# Changing a minibinder against a YceI-like protein

Our target was a lipid/polyisoprenoid-binding YceI-like domain-containing protein from the Bacteroidota/Chlorobiota group.

Target sequence: MKKLIFTTFLCLFITSLGHSQSFKTEEGKATFYSKVPLHSFEGNSENLVGLINLDEKTVDFYIDLETLDTGNGKRDKDMKLTLETKKYPFAEFFGKLVSDFDTESSSIQDVKVKGTFKIHGVEREIEVDGTLQMKDNGLHLTAGWILSLLDYKIEPPQILFIKVDKEQEIKIDALLKPVDG

Starting minibinder: SPEARLERALLAEARREFAEYRREMREAGLDPDDSAPMDAFFKRMFDAFVGQGASEEMAMRVVVATLDYFYQ

The predicted pose of the binder on its target:
Amino acid sequence: MKKLIFTTFLCLFITSLGHSQSFKTEEGKATFYSKVPLHSFEGNSENLVGLINLDEKTVDFYIDLETLDTGNGKRDKDMKLTLETKKYPFAEFFGKLVSDFDTESSSIQDVKVKGTFKIHGVEREIEVDGTLQMKDNGLHLTAGWILSLLDYKIEPPQILFIKVDKEQEIKIDALLKPVDG
Amino acid sequence: SPEARLERALLAEARREFAEYRREMREAGLDPDDSAPMDAFFKRMFDAFVGQGASEEMAMRVVVATLDYFYQ
């Protein structure tokens, strides 16, 4: 009787240790879209770092702003000065999934997160809509929202002779891999 | 088309003029990447191309493409 109880308890313990509901990336894609009259441009990074815990429903992302690339070295330098990246090197988001997500479905599911976004030393509460999909090779995330530069005390810069629109469209696309437990 | 030919001609002119601007700045001991004088230069170029018959959309594409050509 003692050996049977011990074996049953060990199997349950091993099964519990073998399942993780945490997913991470260090190479997620972040894109911002910026407009001036008569023209638009974008910046990209493939260095978005993130962690999603589906049990705790936590969402934790950051990006080193130095990794943003607009395809133009002068624009990149001016962007870093405008964001004061030497003093505020990261954009950060920490929040919670406030919608349901079925971890046993492989379909694309609409999700909503609510949390704190910080950039340029300013924190704001935001809600972000996106999608999650459980795939064989990880958890696929897409998300997007509008970032107003004025909300974060960022004066819209002048590029060439034209002022950049205060509203920036943000897009996130990442495949997060399971964290070994 | 006549529009495409005009745009190509303006692109060639813009690249020559900005190359000359950068050279003149360096020879004067000035930073050719400084934003304020560069913005003034491109504003004058934009206005000149519109005055030559380019649409504002075309003139803007030419200015942006010129900046991208030099800073990629």

Every structure and outcome here was computed, by predicting the complex and scoring its interface, and none was measured.

## Round 1: Ser35 to Asn and Met38 to Gln

We began in the binder's second helix, and the modelled interaction got stronger. Ser35 had hydrogen-bonded to target Lys74; the longer Asn also reached target Asp78. Gln38 hydrogen-bonded to that same lysine, where Met had simply packed. Binder Asp33 and Asp39 lost hydrogen bonds involving backbone atoms. We kept both changes, without knowing which had helped.

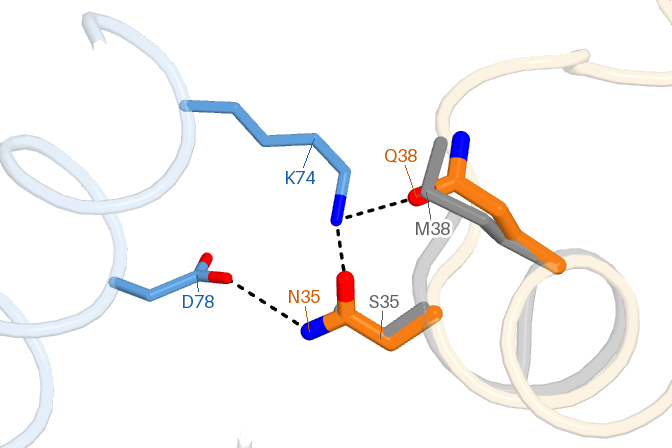
Ser35 to Asn and Met38 to Gln beside target Lys74 and Asp78, with old side chains gray, new ones orange and target residues blue. Each close-up shows one of several predicted models, with close polar atoms joined by dashes; the discussion ignores those that don't recur across predictions.

## Round 2: Glu57 to Ser

This change in the binder's third helix made no real difference by the score. Both side chains only grazed target Leu38, so there was probably little to lose. Glu57 stayed.

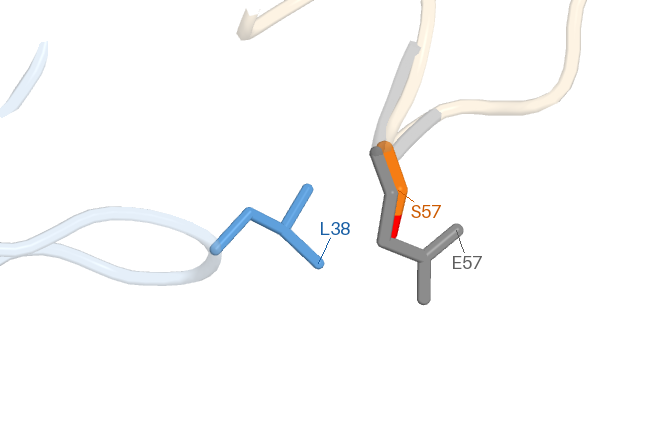
Glu57 to Ser near target Leu38.

## Round 3: Asp33 to Glu and Tyr71 to Trp

The pair brought a large predicted loss and was dropped. Binder Asp33, in a loop, had brushed target Lys74. Binder Tyr71, in the third helix, had packed against that lysine and shared a backbone hydrogen bond with target Gly73. The variant could not be placed reliably, leaving the cause open.

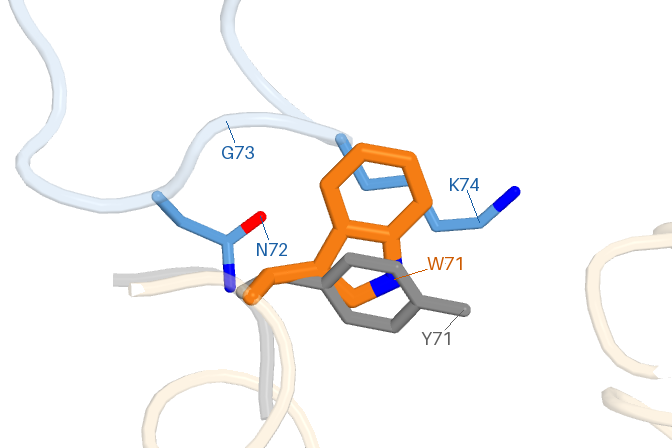
Tyr71 to Trp with target Asn72, Gly73 and Lys74.

## Round 4: Phe46 to Leu

Here the modelled interaction got weaker. From the binder's second helix, Phe46 had rested against target Phe161, which the smaller Leu scarcely reached. Losing that aromatic packing apparently outweighed a new hydrogen bond from binder Asp39 to the same residue's backbone. We retained Phe46.

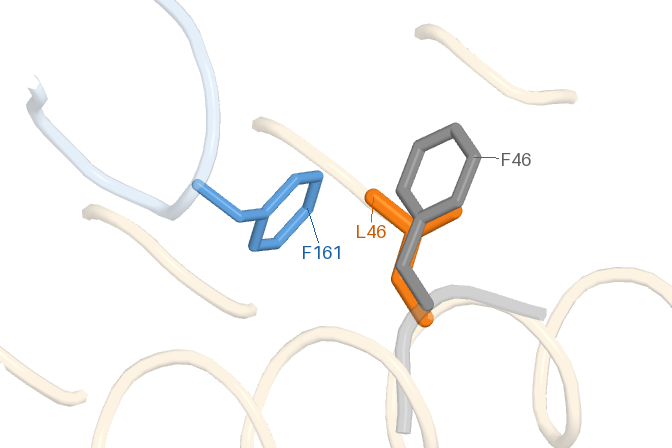
Phe46 to Leu beside target Phe161.

## Round 5: Glu57 to Asp and Tyr71 to Leu

This variant was far inferior by the score and was set aside. No trustworthy binding arrangement emerged. Since binder position 57 had tolerated Ser, suspicion fell on losing Tyr71's ring against target Lys74, though that change was never tested alone.

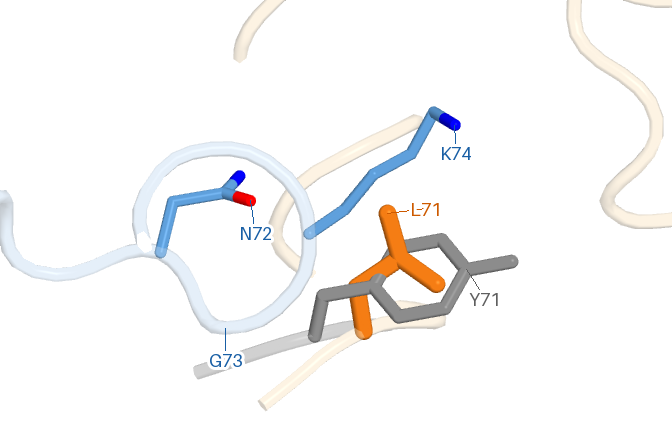
Tyr71 to Leu with target Asn72, Gly73 and Lys74.

## Round 6: Leu67 to Tyr

This change gave a predicted gain and joined the best design so far. Leu67, in the binder's third helix, had packed against target Leu160. Tyr held that contact and extended to target Asn72 and Lys74. Its longer side chain seemed to bridge the greasy and polar patches, compensating for packing lost by binder Val63 and Val64.

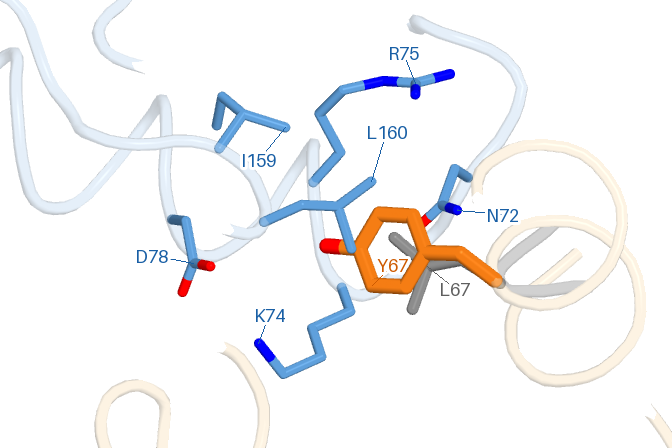
Leu67 to Tyr among target residues including Asn72, Lys74 and Leu160.

## Round 7: Lys43 to Ile and Met60 to Tyr

The modelled interaction got much weaker, and neither change was kept. Ile43, in the second helix, still touched target Phe161. Tyr60, in the third, met target Leu38, Phe161 and Ile162, just as Met had. But binder Gln38 lost its hydrogen bond, and binder Asp39 and Phe46 lost packing against target Leu160 and Phe161, respectively. Either change might have disturbed the surrounding fit.

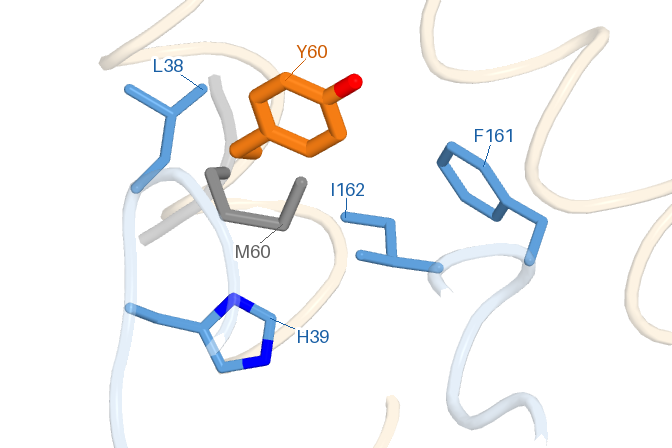
Met60 to Tyr with target Leu38, His39, Phe161 and Ile162.

## Round 8: Met60 to Glu

We saw a large predicted loss, so Met stayed. Glu gained a hydrogen bond to target His39 and still touched target Leu38 and Ile162, but gave up target Phe161. A charge sheds its water at a cost, which this hydrophobic patch probably could not repay.

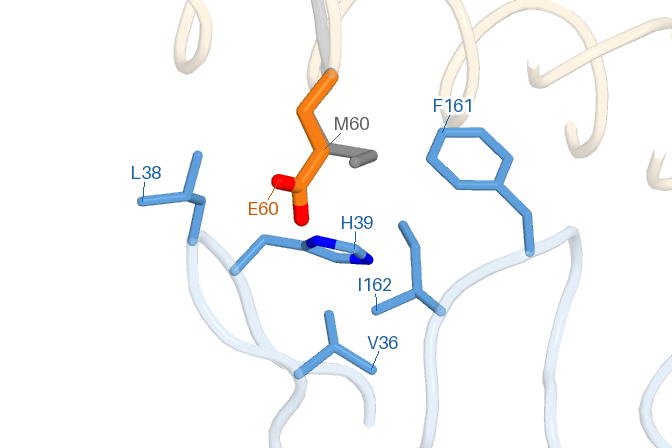
Met60 to Glu among target residues including Leu38, His39, Phe161 and Ile162.

## Round 9: Arg5 to Glu and Gln38 to Met

This pair was superior by the score and became the best design so far. Position 5, in the binder's first helix, had no lasting target contact either way. Restoring Met38 sacrificed Gln's hydrogen bond to target Lys74 but preserved the packing, and binder Asp33 recovered its backbone hydrogen bond to that lysine. Met may have suited the lysine's hydrocarbon stem, although the two changes could not be separated.

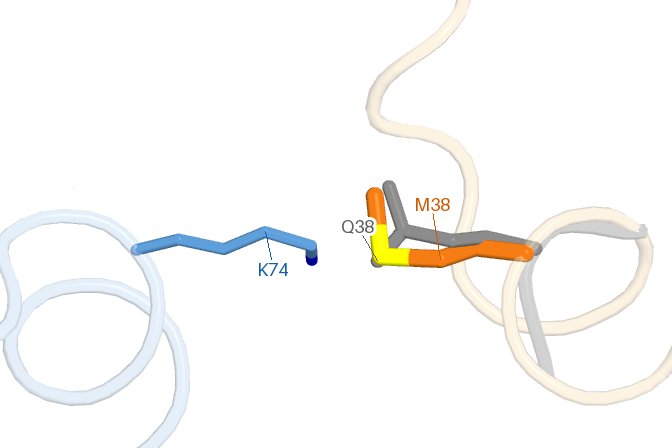
Gln38 to Met beside target Lys74.

## Round 10: Asp68 to Ala

The predicted loss was large. From the binder's third helix, Asp68 had hydrogen-bonded to target Asn72 and formed a salt bridge with target Arg75. Ala could do neither, which likely explained the drop, even with binder Asn35 bonding to target Asp78 again. We retained Asp68.

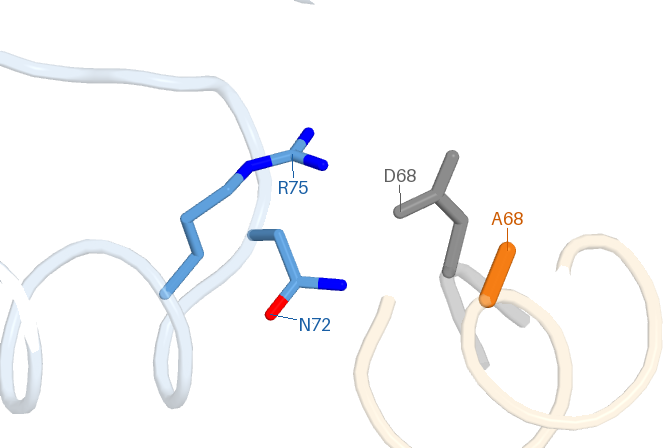
Asp68 to Ala with target Asn72 and Arg75.

## Round 11: Glu56 to Tyr and Tyr67 to Asp

The modelled interaction held about level, and we carried neither change forward. Position 56, in the binder's third helix, only skimmed target Leu38 before and after. Asp67 lost target Lys74 but kept target Leu160, adding a hydrogen bond to target Asn72 and a salt bridge with target Arg75. Polar bonds perhaps made up for the missing ring.

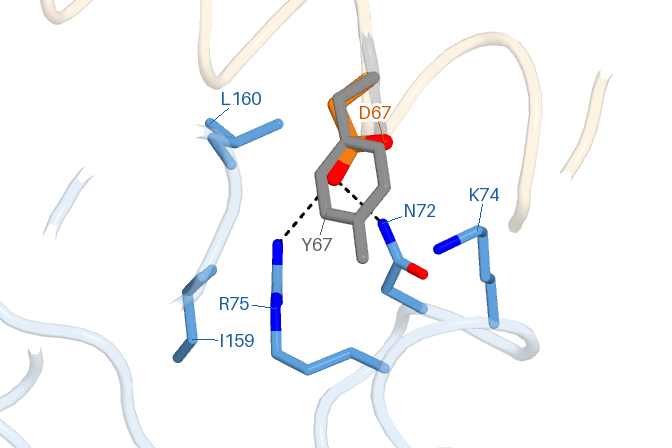
Tyr67 to Asp among target residues including Asn72, Lys74, Arg75 and Leu160.

## Round 12: Asp33 to Gly and Met60 to Arg

The result was far inferior by the score, and we discarded it. Gly33 preserved the backbone hydrogen bond to target Lys74, which needed no side chain. Arg60 touched only target Leu38, abandoning target Phe161 and Ile162. That made a charge at position 60 the likelier cause, though it was not isolated here.

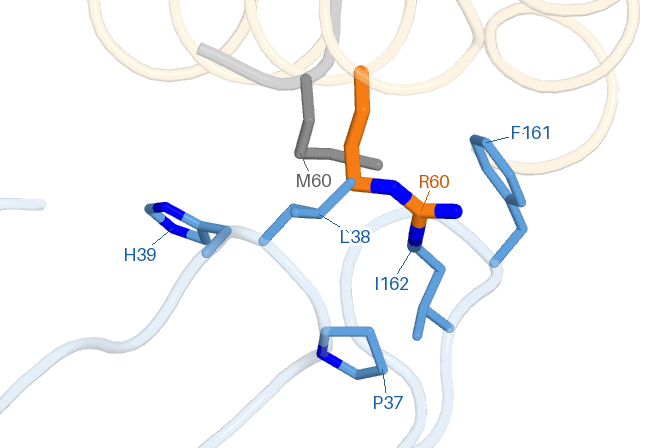
Met60 to Arg among target residues including Leu38, Phe161 and Ile162.

## Round 13: Glu56 to Val

There was no clear predicted gain or loss. Val packed against target Leu38, which Glu had hardly met, and binder Val63 picked up target Leu160. The extra contact brought no evident benefit, so Glu56 remained.

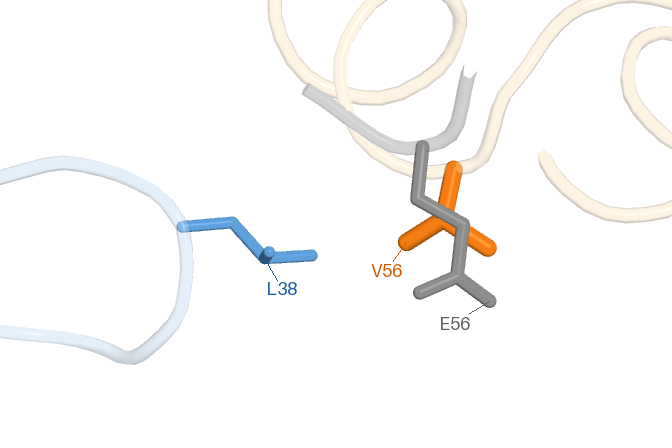
Glu56 to Val beside target Leu38.

## Round 14: Asp68 to Glu

The modelled interaction weakened, and Asp stayed. Glu preserved both the hydrogen bond to target Asn72 and the salt bridge with target Arg75, so the contacts did not explain the result. Perhaps the longer, more flexible side chain made those bonds less comfortably.

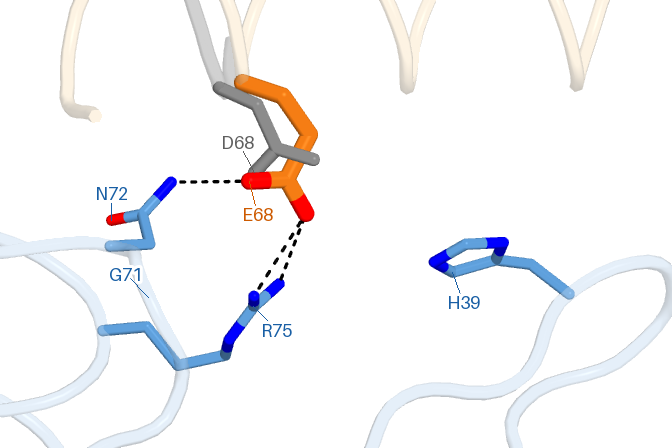
Asp68 to Glu with target His39, Gly71, Asn72 and Arg75.

## Round 15: Met60 to Phe

Phe was inferior by the score and was not adopted. It retained target Phe161 and Ile162 but exchanged target Leu38 for target Val36 and His39. Being hydrophobic was apparently not enough; flexible Met may have followed this surface more closely than a rigid ring.

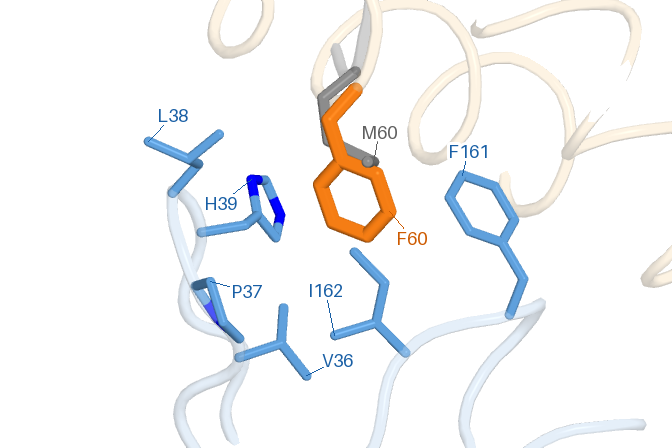
Met60 to Phe among target residues including Val36, Leu38, His39, Phe161 and Ile162.

## Round 16: Asp68 to Thr and Gln72 to Leu

A large predicted loss followed, and both changes were dropped. The variant had no dependable modelled placement. Gln72, at the binder's tip, had only brushed target Gly71, whereas Thr68 lacked the charge to pair with target Arg75. Given the Ala result, position 68 was the more plausible cause.

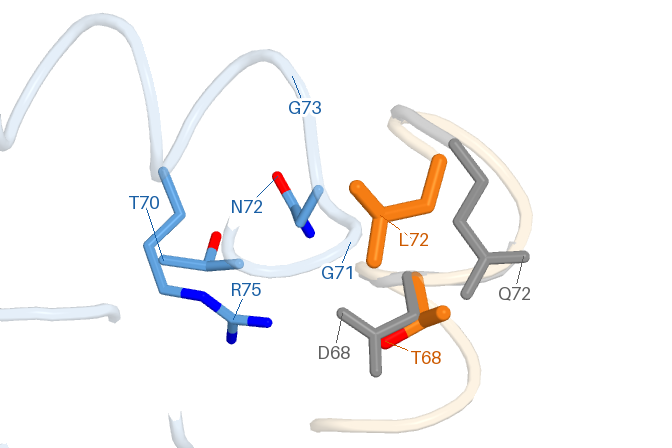
Asp68 to Thr and Gln72 to Leu, laid onto the earlier design's pose, near target residues including Gly71, Asn72 and Arg75.

## Round 17: Glu57 to Gly and Gln72 to Lys

By the score, this pair was roughly a tie with the best design so far, which we kept. Gly57 lost most of Glu's packing against target Leu38, and Lys72 grazed target Gly71 as Gln had. Neither position appeared to contribute much.

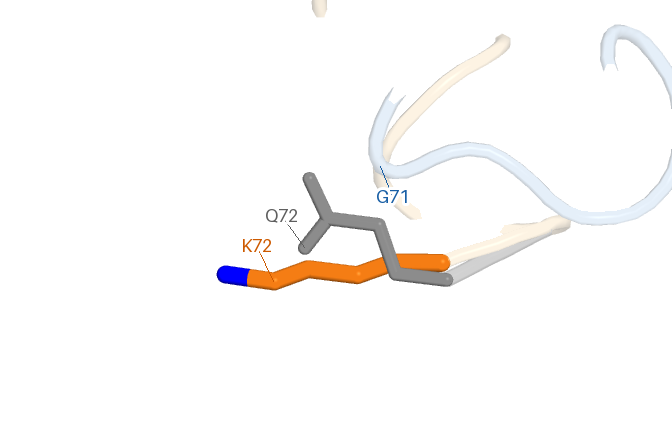
Gln72 to Lys near target Gly71.

## What this target wants from a binder

The best design overall came from round 9 and carried Arg5 to Glu, Ser35 to Asn and Leu67 to Tyr, with Met38 restored. It was far superior to the start by the score, and its interface was predicted with confidence.

Final sequence: SPEAELERALLAEARREFAEYRREMREAGLDPDDNAPMDAFFKRMFDAFVGQGASEEMAMRVVVATYDYFYQ

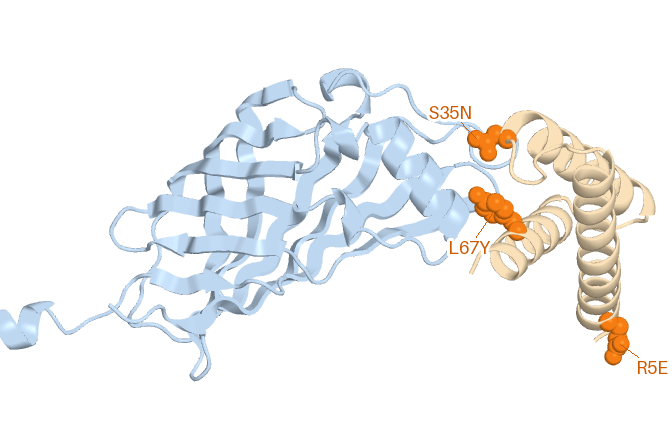
The whole final complex, with the target pale blue, the binder pale orange and side chains that differ from the start as orange spheres.

The predictions favored a binder that served two patches. Over the target's hydrophobic loop residues Leu38, Leu160, Phe161 and Ile162, they favored flexible Met at binder position 60 and an aromatic ring at 46. Binder Phe42 and Lys43 also packed there, and binder Asp39 hydrogen-bonded to target Gln158, but none was varied alone.

At the polar patch of target Asn72, Lys74 and Arg75, they favored a short acid, Asp, at binder position 68. Binder Tyr67 linked the patches, although Asp there scored similarly in a paired change. Binder Asn35, Met38 and Tyr71, with the backbone of Asp33, surrounded target Lys74, though their individual contributions remained uncertain.

The predictions argued against charges or rings at binder position 60, against shrinking Phe46, against lengthening or neutralizing Asp68 and, more tentatively, against replacing Tyr71. Binder positions 56, 57 and 72 looked more forgiving, but showed no predicted gain.